# An antibody Fv against a helical face of an OsmC-like protein

The target is an OsmC-like protein from Actinomycetaceae, possibly a single domain of it. The site is largely helical and rich in arginine, whose side chain offers both a charged tip for salt bridges and a long stem for packing.

Target sequence: MAQLSARRIGHLHFTAVNDRGASVEIGKGPEQFTPGELMQLAVAGCQALSADSRFEQALGEDYHATFTVSADANREENRFTAFHTALEVEFADMPEEARAALLGRVDRAIERACTVGRTLDHPAPHNLEIRDAAGN

Starting Fv: VH: QVQLVQSGAEVKKPGASVKVSCKGSGYTFTSSFIHWVRQAPGQRLEWIGEIRPGDGVADYNQKFKGRVTLTVDISASTAYMELSSLRSEDTAVYYCARERIGKGFFLDIWGQGTLVTVSS VL: DVVMTQSPLSLPVTPGEPASISCRSSQSLVDDRFGIPFNWYLQKPGQSPQLLIYGASKRASGVPDRFSGSGSGTDFTLKISRVEAEDVGVYYCMQAEQVPYTFGQGTKVEIK

Modelled complex:
Amino acid sequence: MAQLSARRIGHLHFTAVNDRGASVEIGKGPEQFTPGELMQLAVAGCQALSADSRFEQALGEDYHATFTVSADANREENRFTAFHTALEVEFADMPEEARAALLGRVDRAIERACTVGRTLDHPAPHNLEIRDAAGN
Amino acid sequence: QVQLVQSGAEVKKPGASVKVSCKGSGYTFTSSFIHWVRQAPGQRLEWIGEIRPGDGVADYNQKFKGRVTLTVDISASTAYMELSSLRSEDTAVYYCARERIGKGFFLDIWGQGTLVTVSS
Amino acid sequence: DVVMTQSPLSLPVTPGEPASISCRSSQSLVDDRFGIPFNWYLQKPGQSPQLLIYGASKRASGVPDRFSGSGSGTDFTLKISRVEAEDVGVYYCMQAEQVPYTFGQGTKVEIK
């Protein structure tokens, strides 16, 4: 269970890294993702990744897919109220019955595998501790 | 200890309904699906359906759709299976079993079974 | 429906000897981060089924290491390296790739 870390780079800008060599820029500027955008990508990415093995098996390892994601917000309460993912897949000449069966299996895989989706369905507490970097 | 304890044996006439209960203890009831599986005498196991206790969403084997209803009572940590329009071929032992969500599909704990006998 | 076919249906064994049970699915079962949705269950005489193997190859809690599972796609195998008297009962394979979830016919293992 690797801990994620980020370093402040400048005004409203953090660079986050994981223990596998990946990084993401957090902020509102160019080439940066806002926290809200990262939340939306986490939702849609979890769905797409949870579906991937079954699409790959059915359509080939080079299958084509894209997604878009958006969110509804309650601005008075400053929160997201819904997330909308559209996962677009090239099914080629797959018969309609085979496609429906595949989509059923995909939906069940997402329901069981997607930690982000399950976290949204069951509220998790979150906290913040602020400490002096020098130990004070 | 984790347990699923089912209601007792039932004897019914054709056309009647039966409601079998399955009480979970020793774990967080809403962290798992509850599955229902039956076994007629000398036959293989047959999956009836599943229910997610947190929101009560159920999915059914099409063979039973229209005759089976799965429900939960979260406060009692109890799942129910009601099978209507009973026929003699519905005579079987009915099991509940749990699947922990997010751990991969497997039914790790089973109830003791409930014999339902349908005879005229 | 996905058809699960076990072989053999009856398996008389001598204690201390190995045993092997095959299960074939009519459709491929997909491997994902939780493993293949394929399980083995044992139903001992007069008892409820109990989980032996999940994800095709992972032993359930408390299951002795003489039990092992293998396979992928459509072909799966359960092996018992040294059969003991307590291993008698009916073994069922199960797929959970597609609703309705389905079981094999069962393999009755008994001491000869």

Numbering runs sequentially along each chain and follows no antibody scheme. The heavy chain initially meets target R108, E111, R112 and R118, while the light chain covers target S53, R54, Q57, R105, R108 and A113. All structures and outcomes here come from computation, with no affinity measured. Each mutant is made from, and compared with, the parent, meaning the best design so far.

## Polar contacts across the site

The first mutant combines light-chain R33F and Y101Q. In the parent, light-chain R33 hydrogen-bonds to the backbone of target A113, and light-chain Y101 to target R108. If we introduce both edits, predicted binding is far looser. No reliable pose emerges, so loss of these hydrogen bonds is only a possible cause.

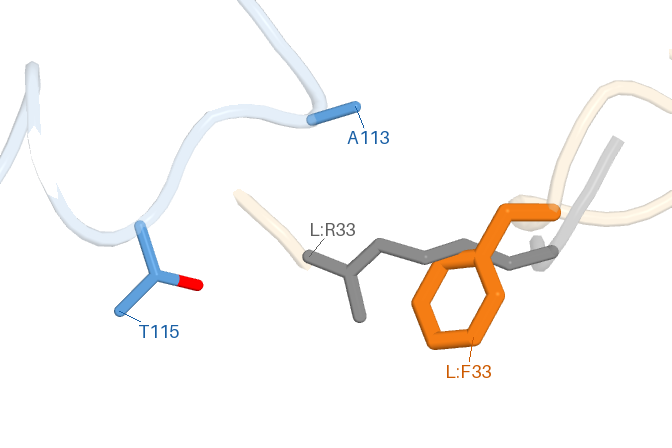
Light-chain R33F is overlaid on the parent's pose near target A113 and T115, with the old side chain gray, the new one orange and target residues blue. Here and below, any dashes link polar atoms that lie close in one sampled model; the discussion ignores those that don't recur across predictions.

Heavy-chain R52S replaces a CDR-H2 arginine that forms a salt bridge with target E111, and light-chain P37N replaces a CDR-L1 proline that grazes target R54. Against the target, this mutant is predicted to perform far worse than the parent. Its placement is uncertain. Serine cannot supply the charge pair, and removing proline may relax the loop, but the two effects cannot be separated.

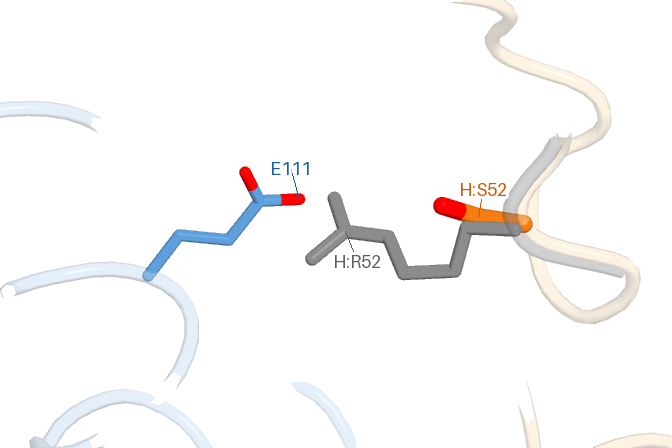
Heavy-chain R52S is overlaid on the parent's pose beside target E111.

Heavy-chain E99S and light-chain E97V each replace a CDR3 glutamate, the former paired with target R112 and the latter with target R54 and R105. The modelled grip loosens greatly. No dependable structure results, though removing two acids from such a basic surface is a plausible cause. The starting design remains the parent.

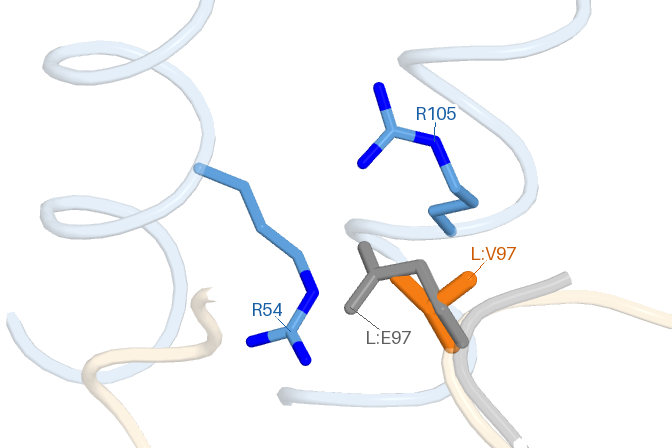
Light-chain E97V is overlaid on the parent's pose near target R54 and R105.

## The loops near target A113 and R118

Light-chain R33E and F34L alter CDR-L1 neighbours that meet target A113, the arginine through its hydrogen bond and the phenylalanine through packing. For the complex, this is predicted to be an affinity-enhancing change, and the mutant becomes the parent. Light-chain E33 brushes target L49, S50 and A113, while light-chain L34 rests against target R112 and A113. Heavy-chain G102 gains a backbone-to-backbone hydrogen bond with target R112, although target R108 loses its bonds to heavy-chain E50 and light-chain Y101. The charge reversal may suit the basic site, and leucine may let the loops settle differently, but neither edit is tested alone.

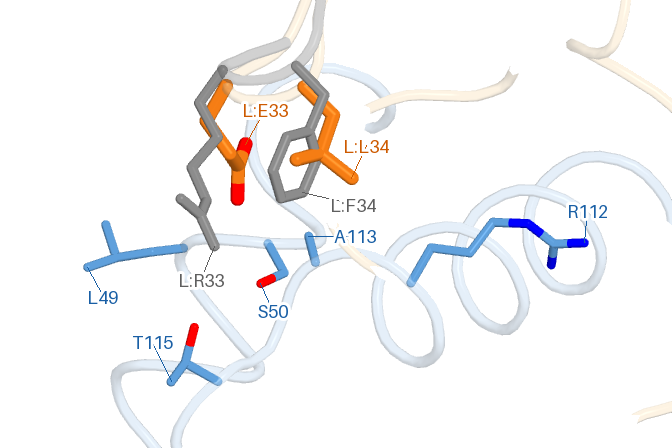
Light-chain R33E and F34L appear with target L49, S50, R112, A113 and T115.

Heavy-chain S31D puts an acid at a CDR-H1 position that has no lasting target contact. The computed interface is likely worse than the parent's, and the edit is set aside. The aspartate only skims target R118, while heavy-chain E99 gains packing against target R112. A charge that approaches the interface without forming a salt bridge may not repay the cost of shedding water.

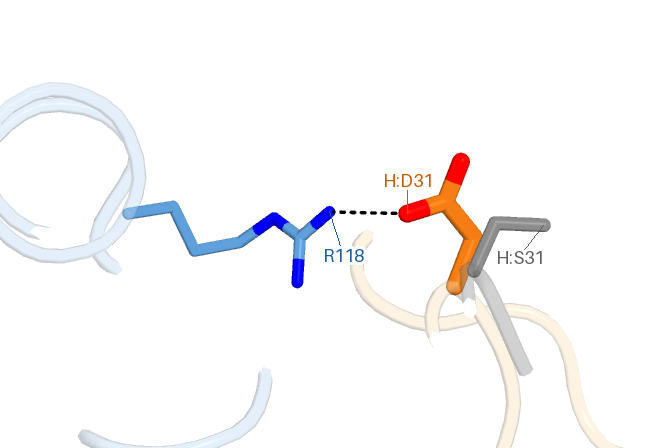
Heavy-chain S31D appears with target R118.

## The heavy chain along target R108 to R118

Heavy-chain F33Y adds a hydroxyl to a ring lying against target E111 and R112, and heavy-chain G54K adds a side chain where glycine makes no steady contact. With these edits, we see far looser predicted binding, and the parent stays. The complex cannot be placed with confidence. Crowding by the hydroxyl and loss of glycine's backbone freedom are both possible.

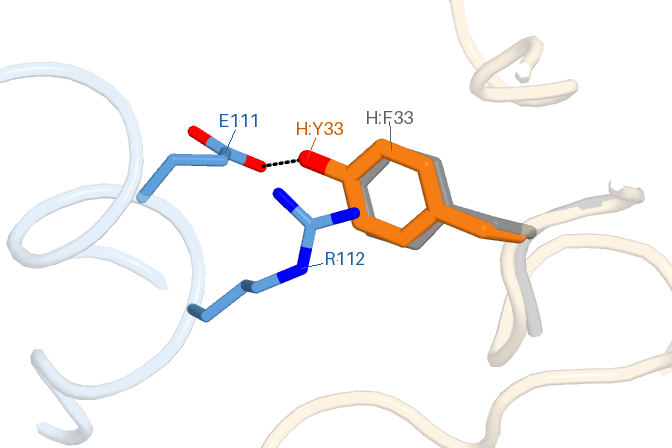
Heavy-chain F33Y appears with target E111 and R112.

Heavy-chain V57K changes a CDR-H2 valine that has no consistent partner on the target. This mutant is predicted to outperform the parent and takes its place. The lysine lightly touches target E111. Heavy-chain F105 now packs against target R112, and heavy-chain E50 regains its salt bridge to target R108 while lying near the like charge of target E111. A positive charge may help by offsetting this cluster of acids.

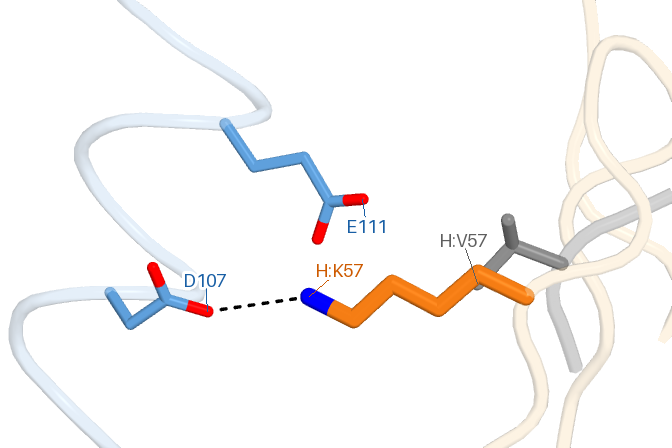
Heavy-chain V57K appears with target D107 and E111.

Heavy-chain D59P replaces an aspartate paired with target R108, and heavy-chain G102A enlarges a CDR-H3 glycine in light contact with target R112. The predicted grip loosens, so neither is kept. Proline only grazes target R108, alanine adds little contact, and heavy-chain F33 loses its packing against target E111 and R112. The missing salt bridge and ring contacts probably outweigh a new hydrogen bond from light-chain Y101 to target R112.

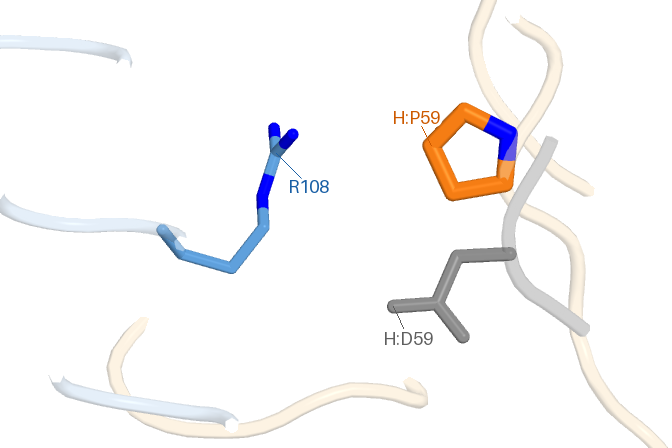
Heavy-chain D59P appears with target R108.

Heavy-chain K57A and D59Y remove the lysine beside target E111 and that same acid facing target R108. The change is expected to reduce affinity and is not carried forward. Alanine makes no steady contact, whereas tyrosine lies against target R108 and hydrogen-bonds to target E111. Heavy-chain F33 again loses its packing. Both replacements of heavy-chain D59 thus suggest that its charge matters, although each comes with a second edit.

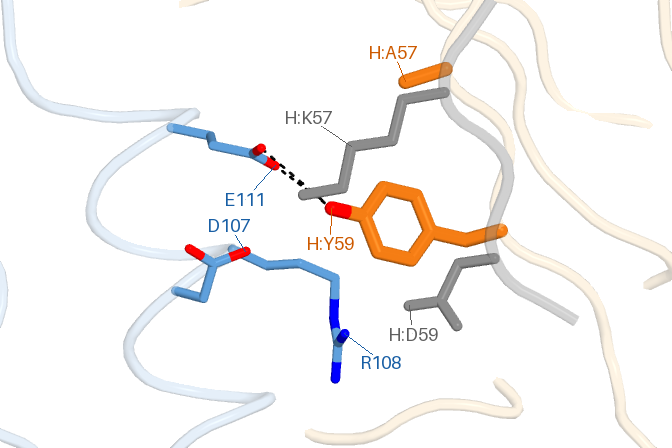
Heavy-chain D59Y and K57A appear with target D107, R108 and E111.

Heavy-chain S31D and F105Y change the serine that lacks a steady contact and a CDR-H3 ring resting on target R112. The computed interface is likely better than the parent's, and both edits carry forward. Heavy-chain D31 now forms a salt bridge with target R118, and the tyrosine keeps the packing on target R112. Since the aspartate alone fares worse in an earlier parent, any benefit from it probably depends on completing that bridge. The tyrosine might assist this or contribute independently.

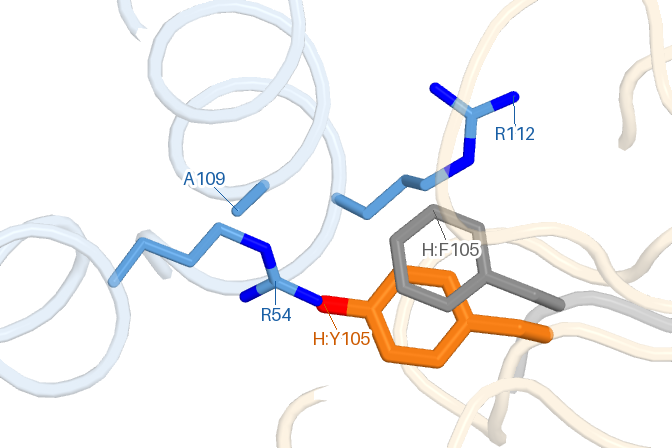
Heavy-chain F105Y appears with target R54, A109 and R112.

## CDR-L1 and the heavy-chain contacts around target R112

Light-chain D31I replaces an acid that just reaches target S53, and light-chain L34M replaces the leucine against target R112 and A113. If we introduce the pair, predicted binding is looser, and the parent stands. Isoleucine makes a backbone hydrogen bond with target S53, methionine keeps both of leucine's contacts, and heavy-chain K57 pairs with target D107. These contacts do not explain the decline.

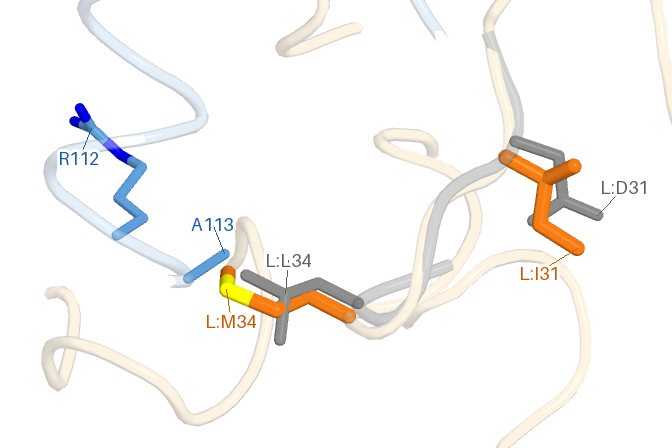
Light-chain L34M and D31I appear with target R112 and A113.

Heavy-chain F33Y, on the ring against target E111 and R112, is next combined with light-chain V30P, where valine lies across target S53, R54 and Q57. The mutant is modelled to perform worse than the parent and is dropped. Tyrosine hydrogen-bonds to target E111 and R112, but proline no longer packs against target S53, and heavy-chain E50 loses its bridge to target R108. The added polar contacts apparently fail to compensate.

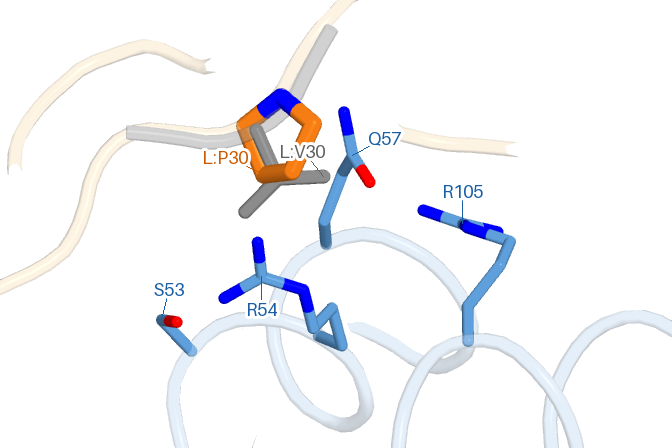
Light-chain V30P appears with target S53, R54, Q57 and R105.

Heavy-chain E50D shortens the acid bridging target R108 and R112, while light-chain D32L removes the acid paired with target R54. The predicted grip loosens sharply, leaving the parent in place. Heavy-chain D50 retains both bridges, but leucine offers target R54 only packing, and light-chain V30 loses its hold on target S53 and R54. This points toward the light-chain edit without isolating it.

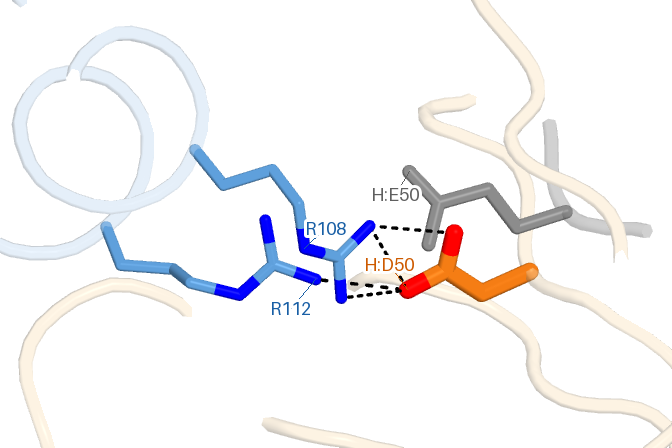
Heavy-chain E50D appears with target R108 and R112.

Heavy-chain I101V trims one carbon from a CDR-H3 side chain lying against target R118. The change is predicted to be roughly affinity-neutral, and the parent is retained. Valine packs against both target R112 and R118, suggesting that either branched side chain can serve.

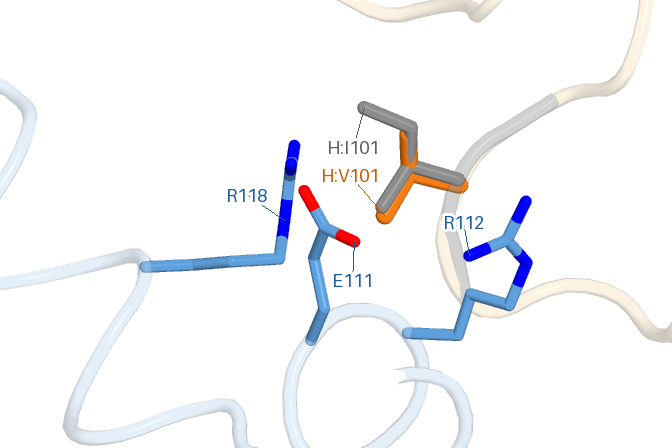
Heavy-chain I101V appears with target E111, R112 and R118.

Light-chain S28N and V30Q place amides where serine brushes target Q57 and valine spans target S53, R54 and Q57. The computed interface is likely far worse than the parent's, and neither edit is kept. Asparagine finds no steady partner, glutamine packs only against target Q57, and light-chain Q98 loses its packing on target R105. As with proline, replacing the valine narrows its contact patch, which may account for part of the loss.

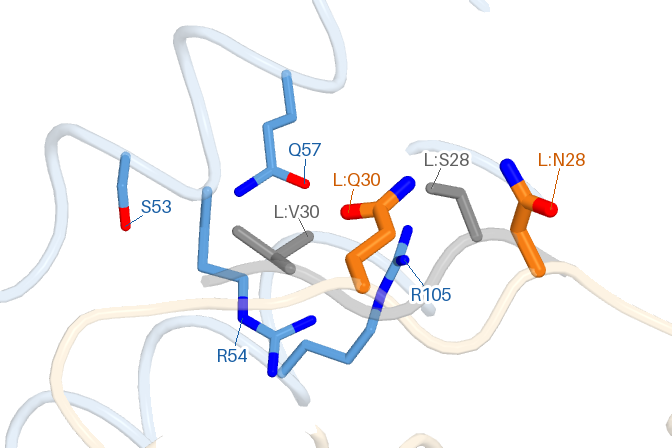
Light-chain V30Q and S28N appear with target S53, R54, Q57 and R105.

## The whole interface

The best design carries heavy-chain S31D, V57K and F105Y with light-chain R33E and F34L. It is predicted to bind far better than the start, with moderate confidence in the modelled interface.

Final Fv: VH: QVQLVQSGAEVKKPGASVKVSCKGSGYTFTDSFIHWVRQAPGQRLEWIGEIRPGDGKADYNQKFKGRVTLTVDISASTAYMELSSLRSEDTAVYYCARERIGKGYFLDIWGQGTLVTVSS VL: DVVMTQSPLSLPVTPGEPASISCRSSQSLVDDELGIPFNWYLQKPGQSPQLLIYGASKRASGVPDRFSGSGSGTDFTLKISRVEAEDVGVYYCMQAEQVPYTFGQGTKVEIK

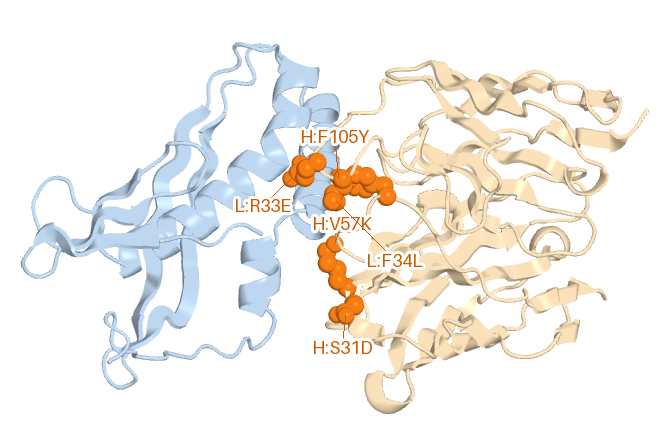
The final complex shows the target in pale blue, the binder in pale orange and the side chains that differ from the start as orange spheres.

The predictions favor acids facing the target's arginines. Heavy-chain E50, D59 and E99 engage target R108 and R112, and light-chain D32 and E97 engage target R54, with the latter also reaching target R105. Heavy-chain D31 appears useful only when it pairs with target R118. Target E111 calls for the opposite charge, supplied in the final model by heavy-chain R52 and K57.

Around these pairs, the favored design packs with phenylalanine at heavy-chain 33, tyrosine at heavy-chain 105, isoleucine or valine at heavy-chain 101, and valine at light-chain 30. Light-chain E33 and L34 together suit the region at target A113. Although most evidence comes from paired edits, the predictions argue against removing salt-bridging charges, adding a hydroxyl to heavy-chain F33, or exchanging light-chain V30 for proline or glutamine.